Substitutions in an antibody Fv modeled against an archaeal HTH arsR-type protein

A lysine on one of the target's helices, met in the starting model by both a tyrosine and an aspartate of the antibody, is the landmark of this site. The target is an archaeal HTH arsR-type domain-containing protein. All structures here are computed, so every effect on binding is a prediction, not a measurement.

Target sequence: MRNDMGMSLGKADKIILKLLTMSERALSTYEIAKKLNLSWATANVHCYKLMSLGAISGRNEEVKIGMRRIVWTLTDAEMQKEKEDVSL

Starting Fv: VH: QVQLKESGPGLVAPSQSLSITCTVSGFNFELRHYHWVRQPPGKGLEWLGMMLLYDETYYNSALKSRLSISKDNSKSQVFLKMNSLQTDDTAMYYCASSGLRKFSPIYYWGQGTSVTVSS VL: DIVMTQSPSSLAMSVGQKVTMNCKSSQSLFDSNSQKNILAWYQQKPGQSPKLLIYFASTRASGVPDRFIGSGSGTDFTLTISSVEAEDLADYFCQQYYSPIRTFGGGTKVEIK

Antibody residues carry HC (heavy chain) or LC (light chain) and are numbered sequentially along each chain, not by an antibody scheme; unprefixed residues are the target's. Each trial is compared with the parent, the best design so far, which carries forward unless replaced.

Trial 1, Y to R at HC position 107 in CDR-H3, leaves predicted binding about the same. The tyrosine packs against E78, and the arginine keeps that contact while adding a salt bridge. The cost of taking exposed charges out of water may offset their attraction.

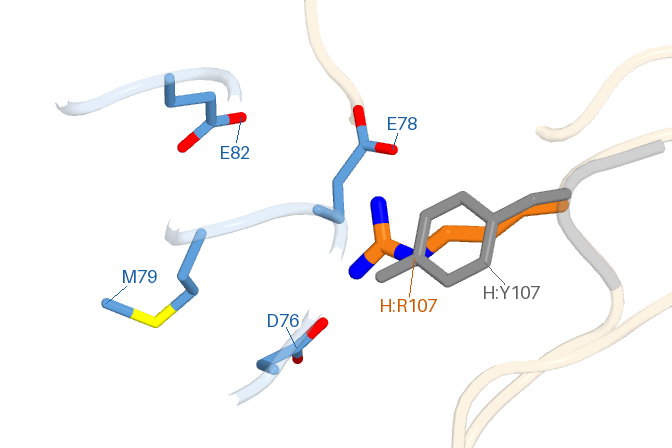
Y to R at HC position 107 near D76, E78 and E82, with the old side chain gray, the new one orange and target residues blue. These views use one predicted model apiece and draw its polar contacts as dashes; some don't hold up in repeat predictions, and the text doesn't count them.

In trial 2, Y to F at HC position 54 in CDR-H2 makes predicted binding far weaker. Both rings lie against K14 and K18, but HC D55 loses its salt bridge to K14, HC E30 leaves S8, and HC L100 leaves A55, while LC S62 reaches E82. The missing hydroxyl may help seat the loop, although no hydrogen bond from it to the target is seen.

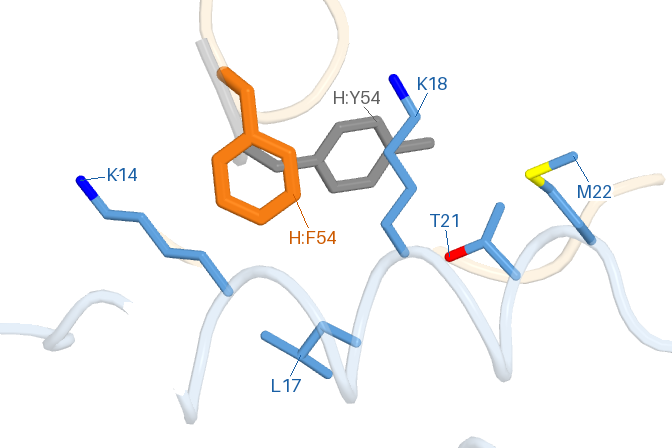
Y to F at HC position 54 beside K14 and K18.

Trial 3 pairs E to D at HC position 30 with L to I at HC position 100, and computed binding goes up. In CDR-H1, the shorter aspartate gives up S8 but keeps the hydrogen bond to the L9 backbone. In CDR-H3, isoleucine retains A55 and L74 and adds L17 and D76, suggesting that its branched shape suits this largely nonpolar patch. HC D55 also packs against K14. Neither substitution is tested alone, and both enter the new parent.

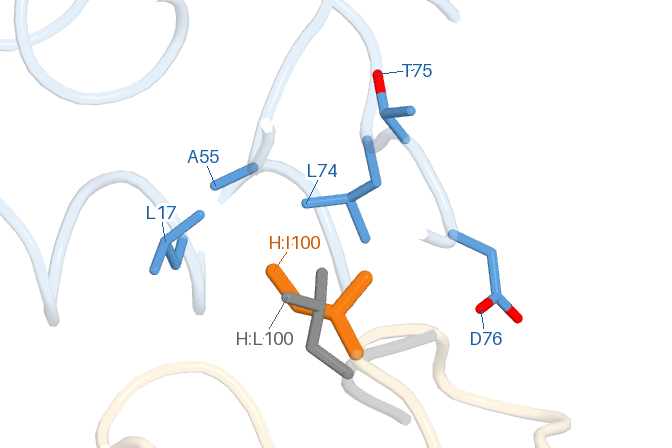
L to I at HC position 100 among L17, A55, L74 and D76.

Trial 4 combines Y to W at HC position 54 with N to G at LC position 33, with no appreciable change in predicted binding. Tryptophan extends the contact from K14 and K18 to T21 and M22, though HC D55 no longer packs on K14. Glycine, in CDR-L1, loses the asparagine's hydrogen bond to E24 and only grazes that residue. A gain and a loss may cancel, or both may be neutral.

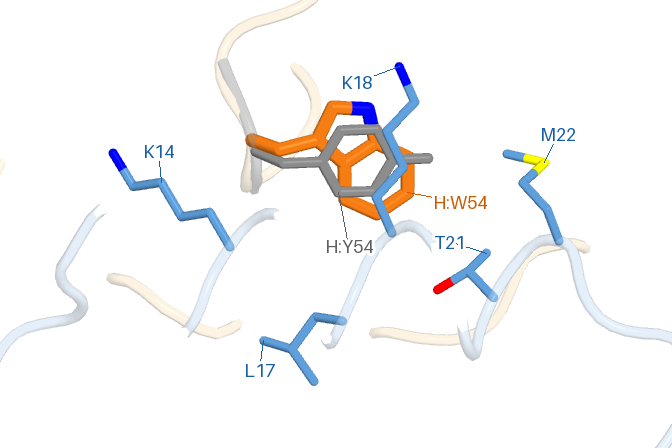
Y to W at HC position 54 with K14, K18, T21 and M22.

Trial 5, R to I at HC position 101 in CDR-H3, is predicted to improve binding. Arginine hydrogen-bonds to the L74 backbone and rests on D76, whereas isoleucine lies along L74, T75 and D76. Compact nonpolar packing appears to be worth more here than a flexible charged side chain. Other shifts may contribute: HC K102 gains a salt bridge to E24, LC N33 bonds to the E24 backbone and HC L53 reaches K14, although HC I100 leaves L17 and HC D55 loses packing on K14. This variant becomes the parent.

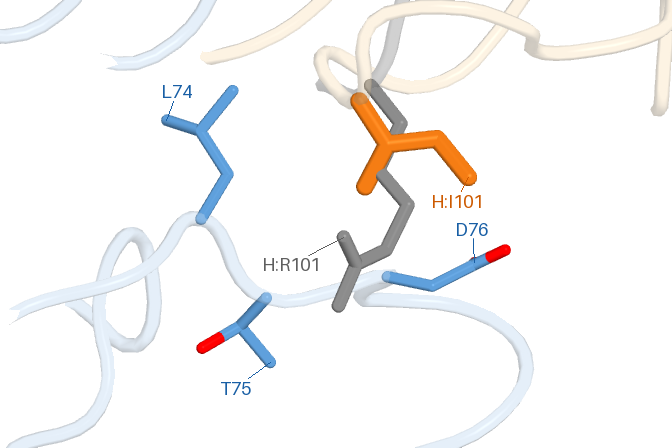
R to I at HC position 101 along L74, T75 and D76.

Trial 6 makes four HC substitutions, D to E at position 30, L to V at 53, S to D at 97 and Y to R at 107, which together are predicted to boost binding. The restored glutamate regains S8. Valine keeps L17 but releases K14, against which HC D55 packs again. Position 97 has no stable target contact before or after. Arginine gives up the tyrosine's hydrogen bond to D76, stays on E78 and forms a salt bridge with E82, a plausible match to this acidic stretch. HC I101 also reaches V86, and HC P105 meets M79. All four pass into the new parent, but none can be credited individually; the arginine alone was neutral in trial 1.

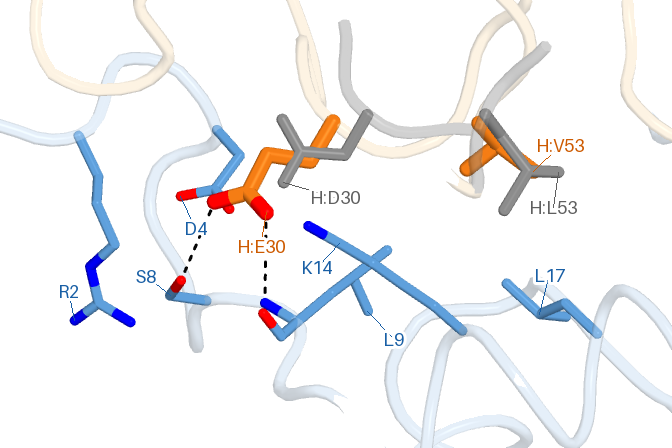
D to E at HC position 30 and L to V at HC position 53 near S8, L9, K14 and L17.

With Y to Q at HC position 54 and N to R at LC position 33 in trial 7, computed binding goes down sharply. Glutamine still touches K14 and K18 but not L17, which HC V53 also loses. Arginine keeps the bond to the E24 backbone but not the asparagine's bond to its side chain. Contacts with E84 and V86 lapse too. Removing the aromatic ring is a plausible cause, though the LC substitution may share responsibility.

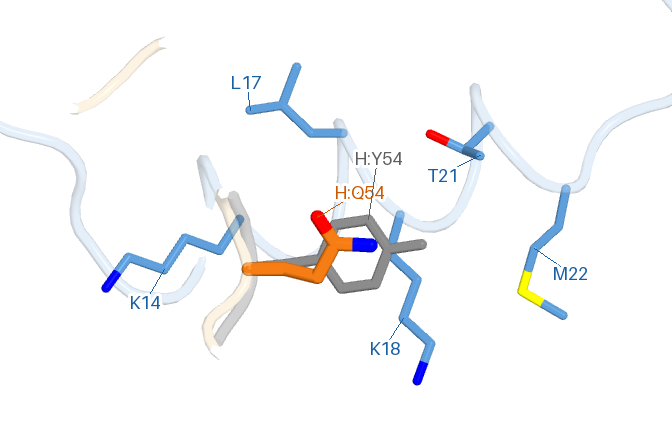
Y to Q at HC position 54 facing K14, L17 and K18.

Predicted binding holds steady in trial 8, S to N at LC position 62 in CDR-L2. Asparagine preserves the packing and backbone hydrogen bond with E82 but drops the serine's side-chain bond, which therefore seems dispensable.

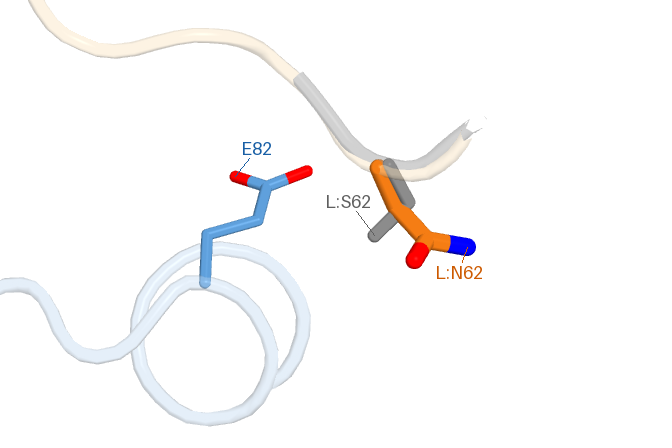
S to N at LC position 62 beside E82.

Trial 9, Y to L at HC position 108 in CDR-H3, is predicted to impair binding. Tyrosine packs against E78 and hydrogen-bonds to it, while leucine, shorter and without a donor, makes no lasting target contact. HC I101 also leaves V86, and the LC K36 salt bridge to E84 and LC Y55 hydrogen bond to E82 disappear. The tyrosine may help hold this acidic end of the target in place.

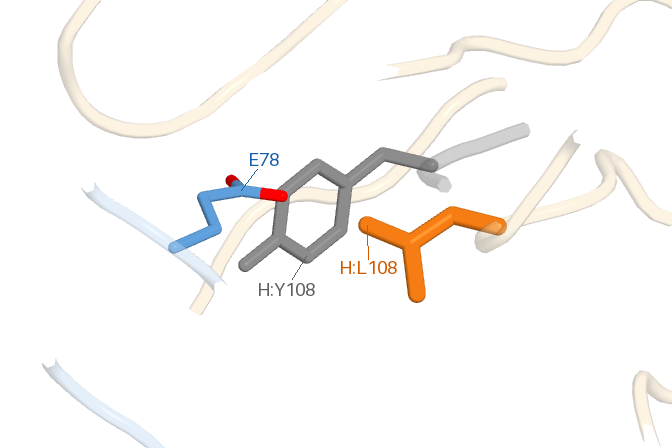
Y to L at HC position 108 near E78.

In trial 10, D to P at HC position 55 in CDR-H2 is predicted to diminish binding greatly. Aspartate packs against K14 and pairs with its charge. Proline removes that charge and constrains the backbone, and either could matter. The variant cannot be placed reliably on the target, so its contacts are unknown.

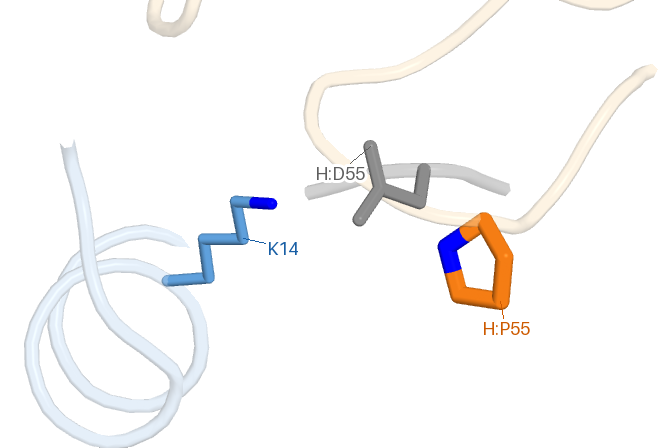
D to P at HC position 55 near K14, with the variant laid onto the parent's pose.

Trial 11 brings together I to F at HC position 101 and three LC substitutions, N to H at position 33, A to R at 61 and S to H at 62; predicted binding is weaker. Phenylalanine keeps L74 and D76 and adds T75, but loses M79 and V86. LC H33 lacks the side-chain bond to E24. LC R61 forms a salt bridge with E82, which the alanine only brushed, while LC H62 abandons E82 for K83 and V86. HC R32 switches from E78 to D76, HC R107 also pairs with D76, and the HC Y108 bond to E78 and HC P105 contact with M79 vanish. The new charge pairs apparently do not offset the disruption, which cannot be assigned to one substitution.

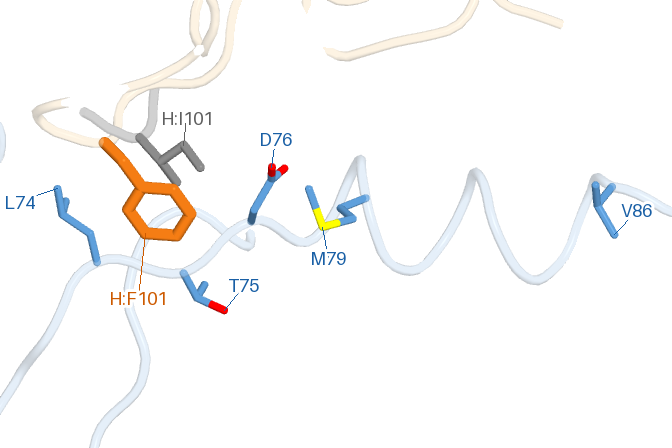
I to F at HC position 101 with L74, D76, M79 and V86.

Trial 12, F to H at LC position 56 in CDR-L2, has little effect on computed binding. The smaller, more polar ring keeps M79 but loses E84, as do LC K36 and LC Y55, and HC I101 leaves V86. These contacts with the target's tail seem to contribute little.

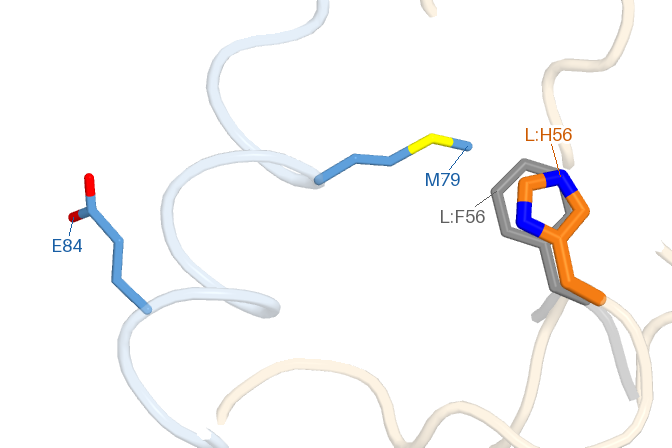
F to H at LC position 56 near M79 and E84.

Predicted binding is essentially unchanged by F to L at HC position 27, in CDR-H1, in trial 13. Phenylalanine only skims N3, and leucine has no persistent contact. HC Y108 loses its hydrogen bond to E78, suggesting that this bond alone does not explain trial 9.

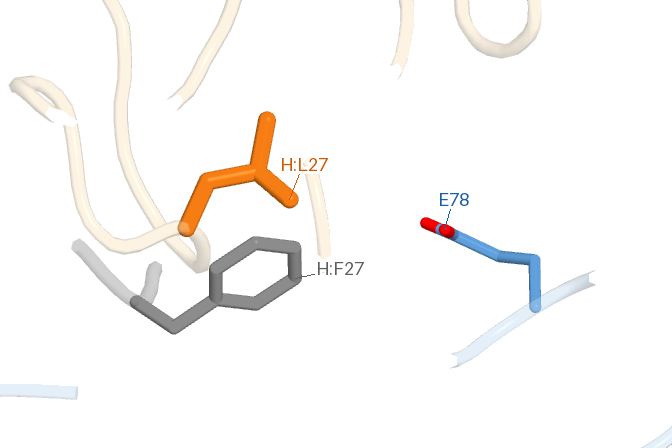
F to L at HC position 27, shown with E78.

In trial 14, V to L at HC position 53 and Y to F at HC position 54 make predicted binding much weaker. The parent's residues cover K14, L17 and K18, but the variant yields no dependable binding arrangement. Earlier parents tolerate this leucine, whereas phenylalanine alone is damaging in trial 2, so the lost hydroxyl is the likelier cause.

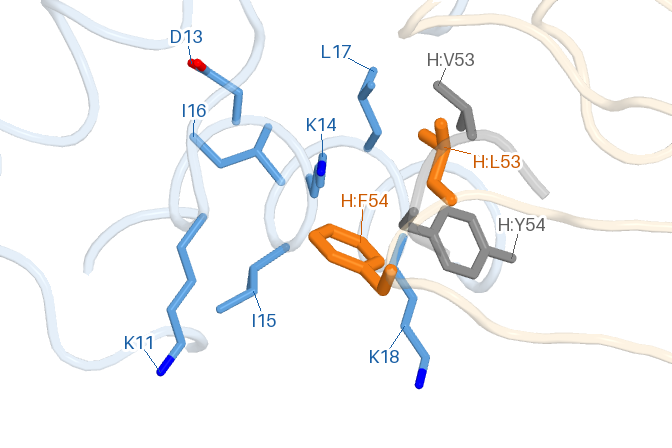
V to L and Y to F at HC positions 53 and 54 near K14, L17 and K18, with the variant laid onto the parent's pose.

Trial 15 joins I to F at HC position 100 with Y to E at HC position 108, and computed binding goes down steeply. Phenylalanine adds L74 to the isoleucine's contact with A55, yet HC V53 leaves L17 and HC I101 leaves M79 and V86. Glutamate loses the tyrosine's hold on E78, while HC R107 gains salt bridges to D76 and E78. Crowding by the ring and repulsion between acids are both possible, and the trial does not separate them.

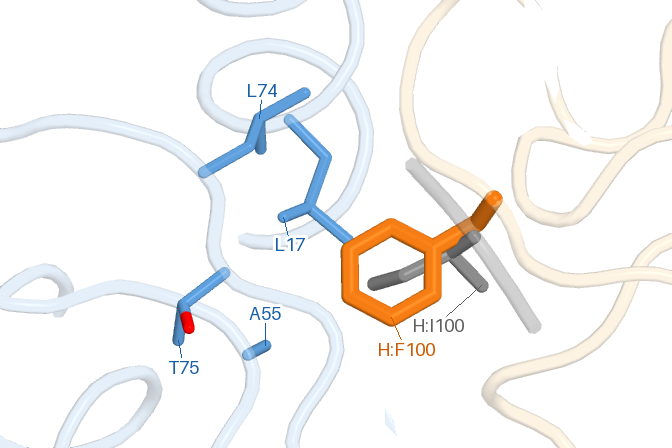
I to F at HC position 100 among L17, A55 and L74.

The best design overall comes from trial 6, with a confidently modeled interface and far stronger predicted binding than the start. It differs from the start by HC V53, D97, I100, I101 and R107.

Final Fv: VH: QVQLKESGPGLVAPSQSLSITCTVSGFNFELRHYHWVRQPPGKGLEWLGMMLVYDETYYNSALKSRLSISKDNSKSQVFLKMNSLQTDDTAMYYCADSGIIKFSPIRYWGQGTSVTVSS VL: DIVMTQSPSSLAMSVGQKVTMNCKSSQSLFDSNSQKNILAWYQQKPGQSPKLLIYFASTRASGVPDRFIGSGSGTDFTLTISSVEAEDLADYFCQQYYSPIRTFGGGTKVEIK

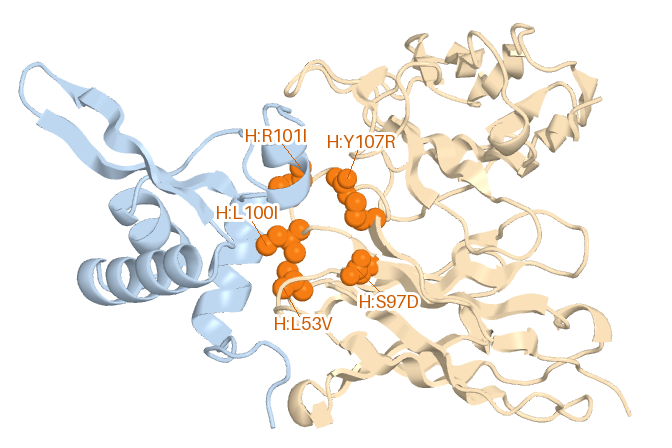
The final complex, with the target pale blue, the antibody pale orange and side chains that differ from the start as orange spheres.

Against the helix bearing K14, L17 and K18, the predictions favor tyrosine at HC position 54, flanked by an aliphatic residue at 53 and acids at 55 and 56. Tryptophan, which also has a ring and a hydrogen-bond donor, appears tolerated at 54. Over A55, L74 and M79, they favor branched nonpolar side chains at HC positions 100 and 101, with the clearest evidence for isoleucine at 101. Near E78 and E82, they favor tyrosine at HC position 108 and accommodate arginine at 107. HC position 27 and LC positions 56 and 62 accept the modest changes tried.

The predictions argue against phenylalanine at HC position 54, proline at 55 and leucine at 108. Glutamine at 54, phenylalanine at 100 or 101 and glutamate at 108 are also suspect, though seen only in combinations. Extra salt bridges alone are no assurance of stronger predicted binding.